# Mutating a nanobody against a Pentatominae neuropeptide

The target is a Pentatominae neuropeptide, or possibly one domain of it: MFQGLSRKNMTFIERLELEFAQNYLKIHELIEKWQDTLERSRPSNLRFLDNLTTTLEYASTLLYGDLTDFKKMLDSYVAPPDGEQDVQLDALVSIWESIQPHVRVVEAAFQNIYKLL

The starting nanobody, numbered sequentially along its chain, is: QVQLVQSGGGLVQAGGSLRLSCAASVRTFFIYKMGWYRQAPGKQRELVADIKSAGRTNYADSGKGRFTISRDNAKNTVYLQMNRLKPEDTAVYYCHALGFSRRGGEAWGQGTQVTVSS

Backbone model:
């Protein structure tokens, strides 16, 4: 019985779960494409990208940490009793919004790398 | 530097199954292409399977259709499910990790013996 969940709060949590899954997969696909590039390229052909790929690896690692921490918070969500403010959902939304610029920066950096190749 | 700890393996009769596991010691597991190699006595180490960050797999012909590689990025672990084992599959199996920057390098697990009796 969904006695402890509002229809609004369930829908919003389900939306966050979908957006998380989409962004998580997108980042992994960008990295996988880079793994393909490494396989088909001679090491000397990629030397000019050393600083960029090192920076991107660092940024991707930080973003992955943010995403995994967010997923843990999302998985621990419990809807409040009816009539109570949903402070946990408010925090989740705020954190998710703060992550989005980092996702976009990492995406753009991969796209720029691929333009140079 | 990535540390890889393997588990699984052992002795099994032909036609049997084994599952190998390899846990990585880093939080950046998702950036690594993970793989399994094997080395039979007197032979060179050869690829068995690898798996990329989004899950795309590549299999050597010797195990295609019988072996399945998978990864759990949340557990920093890669698996090799080996079905319908043959005596020719007898080898030491090694977990492998390859980073994507030139500074990332590569790492190998300690190896685990798989022995398939006829």
């Amino acid at each position: 019985m969904f006695q402890g969940l509002s229809r609004k709060n369930m829908t919003f949590i389900e939306r966050l779960e979908l957006e998380f899954a989409q962004n998580y997969l997108k980042i992994h696909e960008l990295i996988e494409k880079w793994q393909d590039t490494l396989e088909r390229s001679r090491p000397s052909n990629l030397r000019f990208l050393d600083n960029l790929t090192t920076t991107l690896e660092y940024a991707s690692t930080l973003l992955y940490g943010d995403l995994t921490d967010f997923k843990k918070m999302l998985d621990s969500y419990v809807a409040p009793p009816d009539g109570e403010q949903d402070v946990q959902l408010d925090a989740l939304v705020s954190i998710w919004e703060s992550i989005q610029p980092h996702v976009r920066v990492v995406e753009a950096a991969f796209q720029n790398i691929y333009k140079l190749l | 530097q990535v540390q890889l700890v393997q588990s699984g393996g052992g002795l099994v009769q032909a036609g049997g199954s084994l599952r190998l596991s390899c846990a990585a010691s880093v939080r950046t597991f998702f950036i690594y292409k993970m793989g399994w190699y094997r080395q039979a006595p007197g032979k060179q180490r050869e690829l068995v399977a690898d798996i990329k960050s989004a899950g795309r797999t590549n299999y050597a012909d010797s195990g295609k259709g019988r072996f399945t590689i998978s990864r759990d990025n949340a557990k920093n672990t890669v698996y090799l499910q080996m079905n319908r084992l043959k005596p020719e599959d007898t080898a030491v199996y090694y977990c492998h990790a390859l980073g994507f920057s030139r500074r990332g390098g590569e790492a190998w697990g300690q190896g685990t013996q798989v022995t398939v009796s006829s």

All structures and mutational effects here are computed, not measured.

## Y32->G/F100->H

The predicted outcome for Y32->G/F100->H, compared with the starting parent sequence, is a large loss. Binder Y32 in CDR1 only grazes target Q35, while F100 in CDR3 lies against target W34, L56 and E57. The mutant has no reliable docking. Glycine may loosen CDR1, or histidine may be too polar for this largely hydrophobic patch.

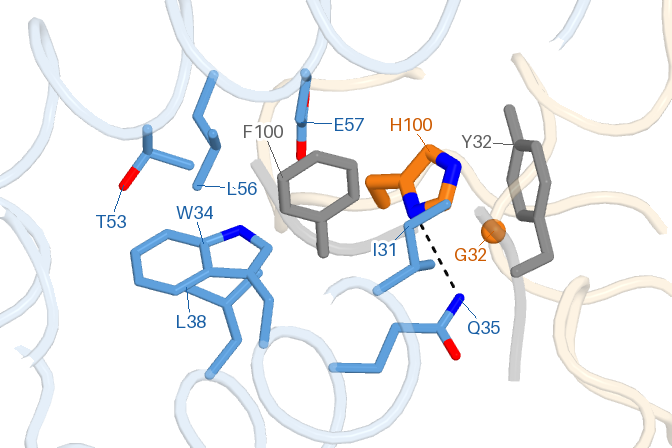
Y32->G/F100->H near target W34, L56 and E57, with old side chains gray, new ones orange and target residues blue. These views use one predicted model apiece and draw its polar contacts as dashes; the description keeps to bonds found in a majority of the models.

## K33->Y/F100->W

The K33->Y/F100->W mutant is predicted to bind far worse than the parent sequence, and no trustworthy complex emerges. Tyrosine cannot reproduce the salt bridge from K33 in CDR1 to target E39, and tryptophan adds bulk beside target W34. Either could be responsible.

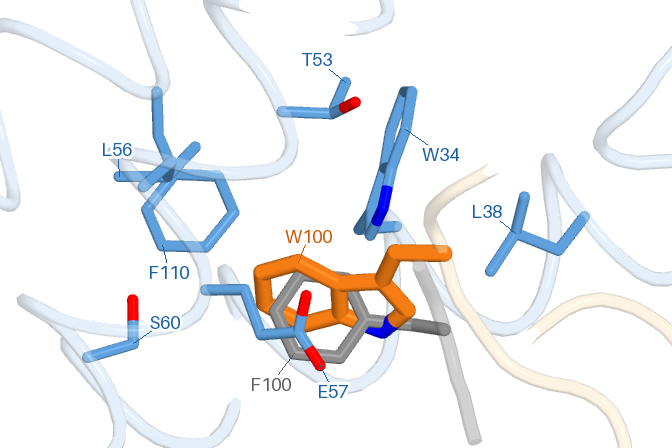
F100->W near target W34, L56 and E57.

## R102->K

Per the model, R102->K probably enhances recognition greatly. The CDR3 arginine only brushes target P43, R47 and D50, and the lysine keeps the positive charge without making a stable contact. The contacts do not explain the gain. K102 joins the parent sequence.

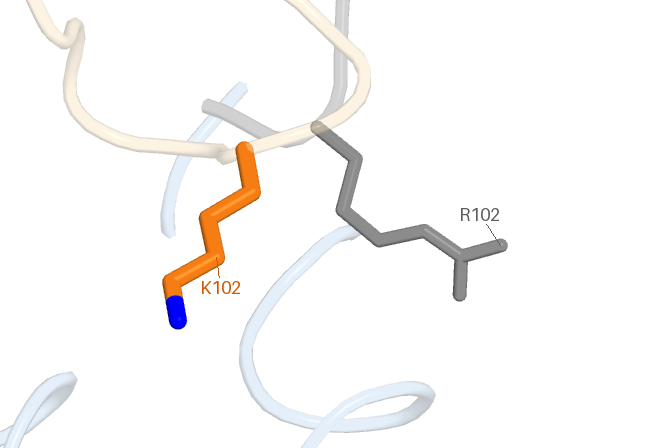
R102->K, with the old binder overlaid on the new pose and no target residue near enough to draw.

## R27->Y/F100->L

The modelled result for R27->Y/F100->L is a gain over the parent sequence. In CDR1, R27 scarcely reaches target Y64, whereas tyrosine rests against T61 and Y64 and hydrogen-bonds to the G65 backbone. Leucine at binder position 100 keeps target I31, W34 and T53, trading L56 and E57 for Q35. Both mutations are carried forward, though this pair cannot separate their contributions.

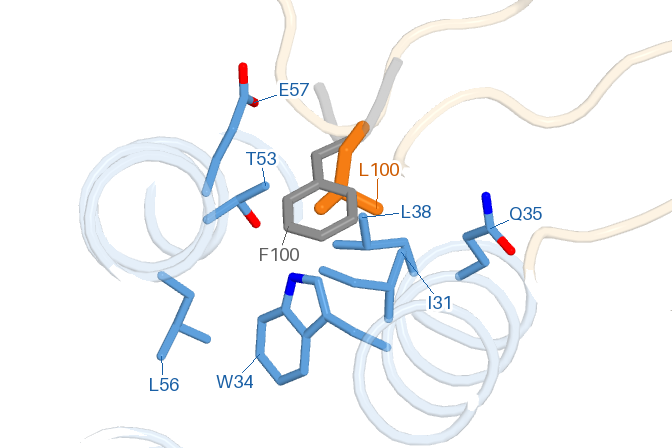
F100->L among target I31, W34, Q35 and T53.

## A54->L

Predicted binding for A54->L is much worse. Binder A54 in CDR2 sits against target H28, E29 and E32. Leucine keeps the backbone hydrogen bond to E32 but shifts its packing to Y24 and H28. New hydrogen bonds form elsewhere, yet binder K52 loses its salt bridge to target E39, suggesting that the extra bulk displaces the loop.

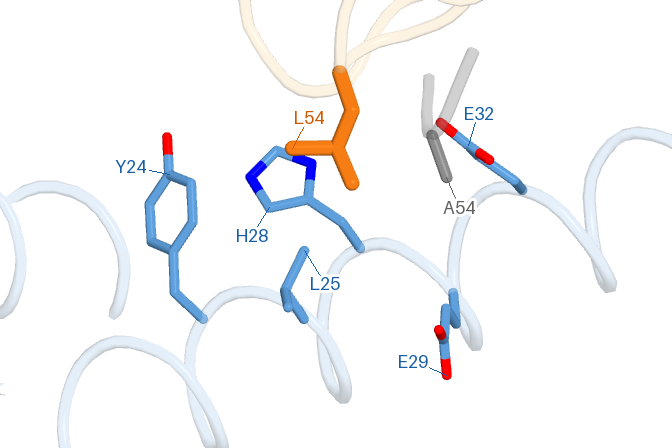
A54->L near target Y24, H28, E29 and E32.

## K102->N

K102->N probably leaves recognition intact, according to the model. In the current parent sequence, K102 touches target D50 and hydrogen-bonds to it through the backbone. Asparagine loses the packing but preserves that bond, so a positive charge appears unnecessary here. The parent sequence keeps lysine.

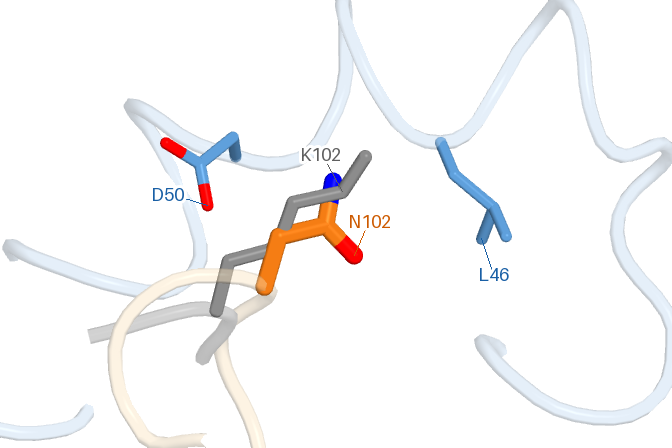
K102->N near target L46 and D50.

## T57->A/L98->K

The computed outcome for T57->A/L98->K is a gain. Neither binder position, 57 in CDR2 or 98 in CDR3, holds a lasting target contact before or after. A few contacts elsewhere even disappear, including one between binder Y27 and target T61, so any benefit is presumably indirect. Both mutations enter the parent sequence.

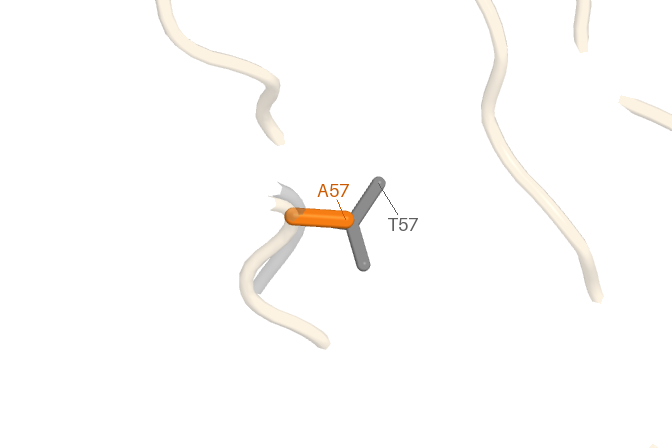
T57->A, with no target residue near enough to draw.

## A54->S/L100->F

The A54->S/L100->F mutant is predicted to bind far worse than the parent sequence. Serine hydrogen-bonds to target E32 but gives up alanine's contacts with H28 and E29. Phenylalanine reaches target L56, E57 and F110 while leaving Q35 and T53. Binder F30 also loses target S60 and T61, hinting that the nanobody sits differently, through either mutation or both.

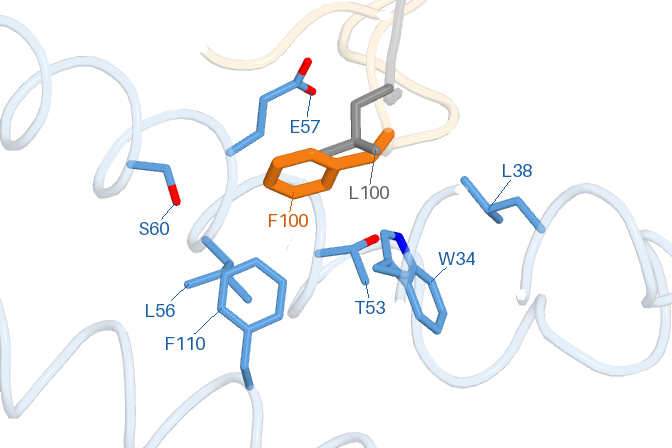
L100->F near target W34, L56, E57 and F110.

## S53->N

Per the model, S53->N probably impairs recognition severely. Binder S53 in CDR2 nestles against target I31 and E32, hydrogen-bonding to the H28 backbone and, through its own backbone, to Q35. Asparagine gains a bond to the E32 backbone but loses the one to Q35, and its neighbours K52 and A54 lose contact with target D36 and E29, respectively. The site seems too tight for a larger residue.

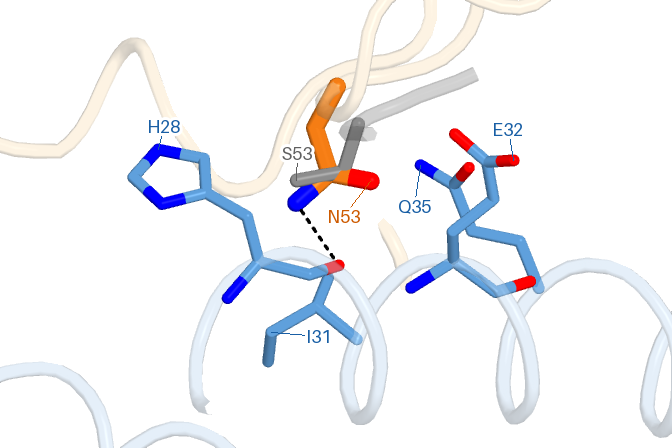
S53->N among target H28, I31, E32 and Q35.

## Y27->G

The predicted outcome for Y27->G is a wash. In the parent sequence, Y27 leans on target Y64 and hydrogen-bonds to T68, while glycine retains only a marginal contact with Y64. These interactions apparently contribute little. Tyrosine stays.

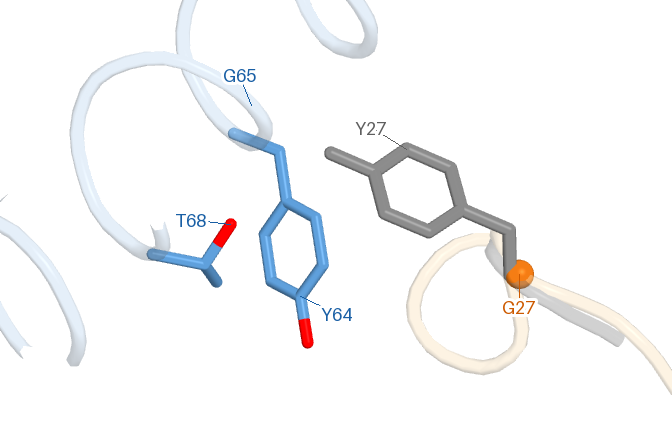
Y27->G near target Y64, G65 and T68.

## Y27->F

The Y27->F mutant is predicted to bind about as well as the parent sequence. Removing the hydroxyl removes the hydrogen bond to target T68, while the ring lies on Y64 and G65. Like glycine, this points to a tolerant position, and tyrosine is again retained.

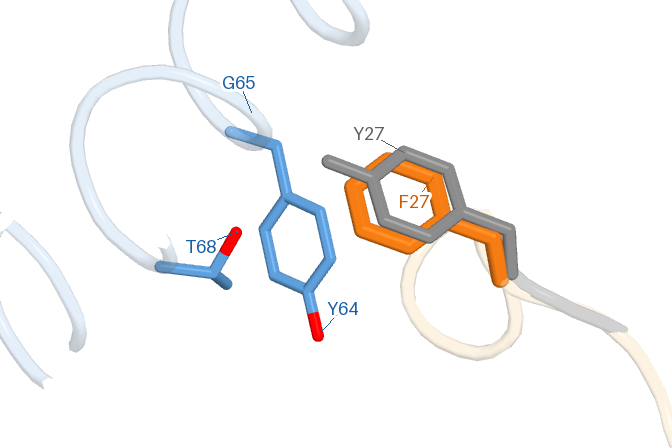
Y27->F near target Y64, G65 and T68.

## L100->F

In the model, L100->F alone probably weakens recognition substantially. The ring keeps target I31, W34 and T53 and adds L38 and E57, but loses Q35. Binder S101 also loses its backbone hydrogen bond to target E57, and binder F30 leaves target H28. Phenylalanine can occupy this site, but leucine seems to fit better with the surrounding contacts. Given the tolerance at position 27, leucine probably accounts for the gain from R27->Y/F100->L.

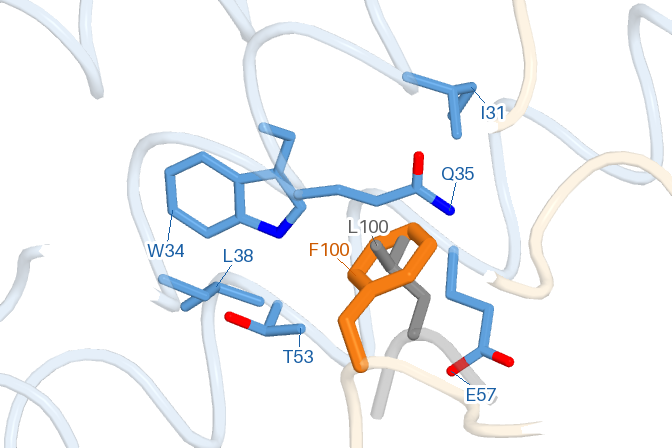
L100->F among target I31, W34, Q35, L38, T53 and E57.

## S53->L/L100->H

The computed result for S53->L/L100->H is a large loss, with no dependable binding pose. Leucine brings bulk and no hydroxyl to the snug site by target H28, and histidine puts a polar ring against target I31 and W34. Both are plausible causes.

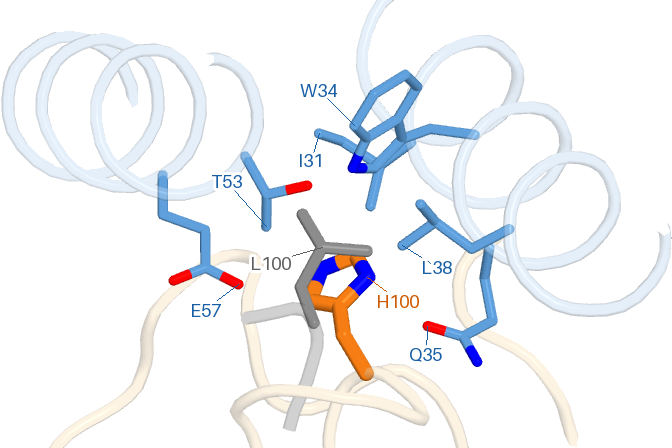
L100->H near target I31, W34 and T53.

## K52->R/L100->Q

Predicted binding for K52->R/L100->Q is far worse. Binder K52 in CDR2 forms salt bridges with target D36 and E39, and arginine keeps both, though it packs less against D36. Glutamine hydrogen-bonds to the target I31 backbone but abandons leucine's contacts with W34 and T53. Lost hydrophobic packing is a likely cause, although arginine may contribute.

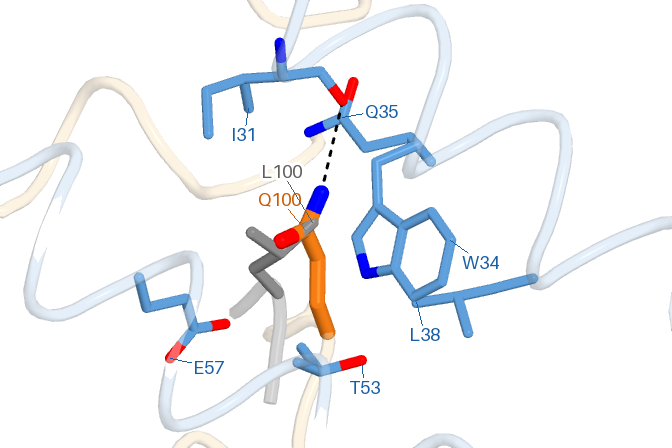
L100->Q near target I31, W34, Q35 and L38.

## K52->I

Per the model, K52->I probably impairs recognition severely. Lysine runs along target E32, Q35 and D36 and pairs its charge with D36 and E39. Isoleucine is shorter, branched and uncharged, and the mutant cannot be docked convincingly. This acidic surface appears to need a long, positive partner.

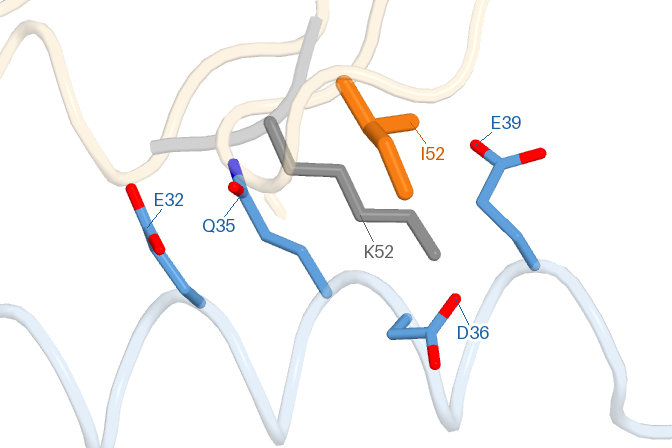
K52->I facing target E32, Q35, D36 and E39.

## Y32->D/L100->F

The predicted outcome for Y32->D/L100->F is a large loss, and the pose becomes uncertain. Aspartate replaces a binder ring that skims target Q35, placing negative charge near an acidic surface. However, L100->F is already unfavorable alone, so the cost of aspartate is unknown.

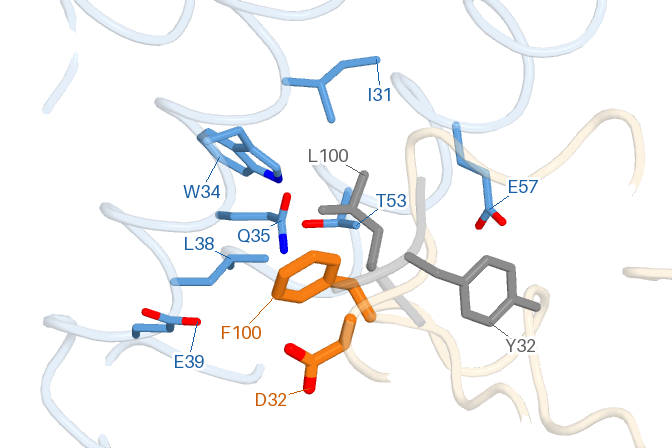
Y32->D/L100->F near target W34, Q35, E39 and E57.

## S53->F/L100->P

The S53->F/L100->P mutant is expected to bind far worse, and no credible complex is found. Phenylalanine probably crowds the serine's site by target H28 and E32. Proline constrains the CDR3 backbone and lacks leucine's reach toward target W34. Their effects cannot be separated.

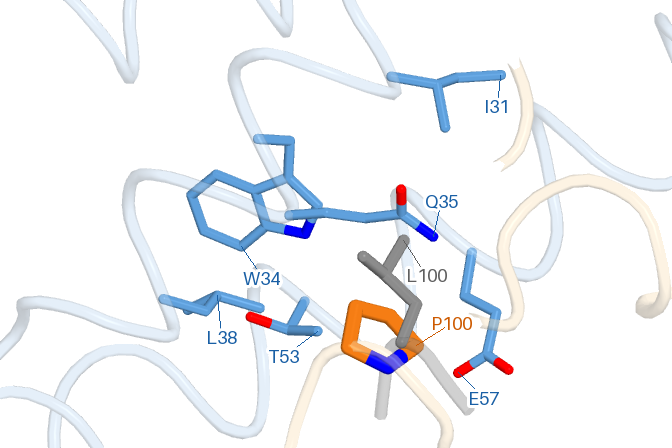
L100->P near target I31, W34 and T53.

## F30->W/K52->Q

According to the model, F30->W/K52->Q probably damages recognition badly, leaving no well-defined pose. Binder F30 in CDR1 is bedded among target I27, H28, I31, S60, T61 and Y64, where tryptophan may not fit. Glutamine removes the charge that pairs with target D36 and E39, which might be enough by itself.

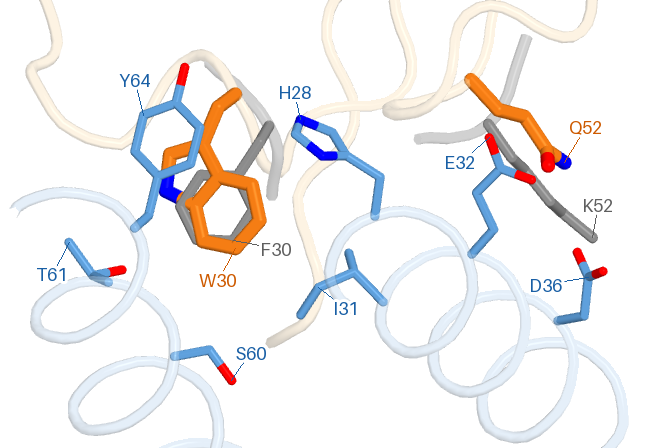
F30->W/K52->Q near target H28, I31, D36, S60, T61 and Y64.

## I31->L/G55->S

The modelled result for I31->L/G55->S is a wash. Leucine in CDR1 keeps the contact with target E57 and adds target I31, but lacks isoleucine's backbone hydrogen bond to Q35. Serine in CDR2 preserves glycine's backbone bond to target E32. Binder S101 loses its backbone bond to target E57, so small gains and losses may cancel. Neither mutation is kept.

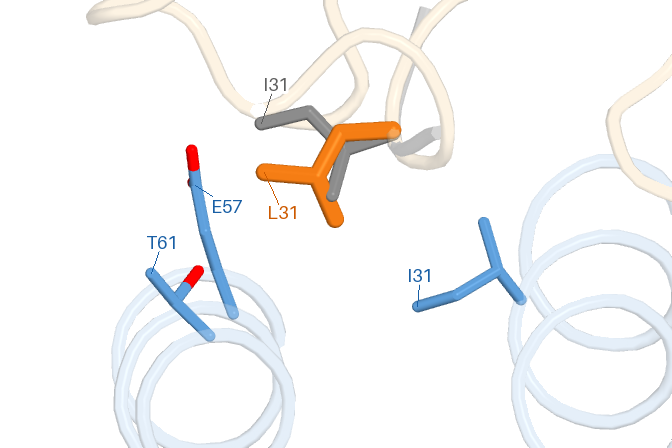
I31->L near target I31, E57 and T61.

## The resulting design and the target's preferences

The best design carries R27->Y/T57->A/L98->K/F100->L/R102->K. Its interface is confidently modelled, and it is predicted to bind far better than the starting nanobody.

Its sequence is: QVQLVQSGGGLVQAGGSLRLSCAASVYTFFIYKMGWYRQAPGKQRELVADIKSAGRANYADSGKGRFTISRDNAKNTVYLQMNRLKPEDTAVYYCHAKGLSKRGGEAWGQGTQVTVSS

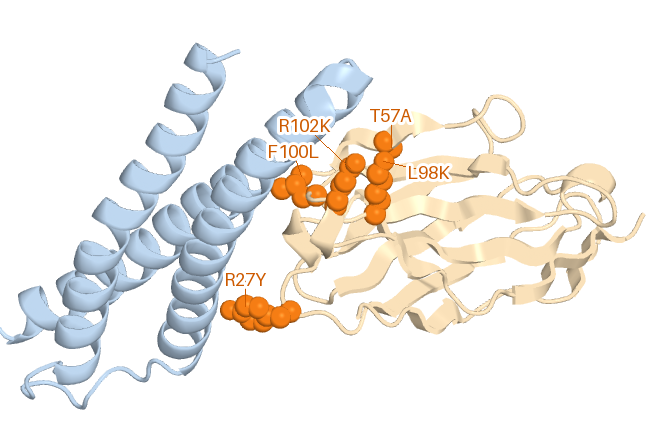
The final complex, with the target pale blue, the binder pale orange and side chains that differ from the start shown as orange spheres.

The predictions favor a binder that combines hydrophobic packing with charge pairing on the target's helices. Binder F30 fills the patch around target I27, I31 and Y64. Position 100 meets target I31, W34 and T53, and leucine is preferred there over phenylalanine. Larger or more polar replacements fare badly, though they are tested only alongside other mutations.

The acidic face formed by target E32, D36 and E39 calls for positive side chains. Binder K33, K52 and R56 supply them, with the most direct evidence for K52. Between K52 and R56, the predictions favor small residues, serine at 53 and alanine at 54, which probably let the CDR2 backbone hydrogen-bond closely to target Q35 and E32.

Binder position 27 is permissive, and 102 does well with lysine or asparagine, where the starting arginine is disfavored. The changes to avoid are added bulk at 53 or 54, loss of the charge at 52, and a return to phenylalanine at 100.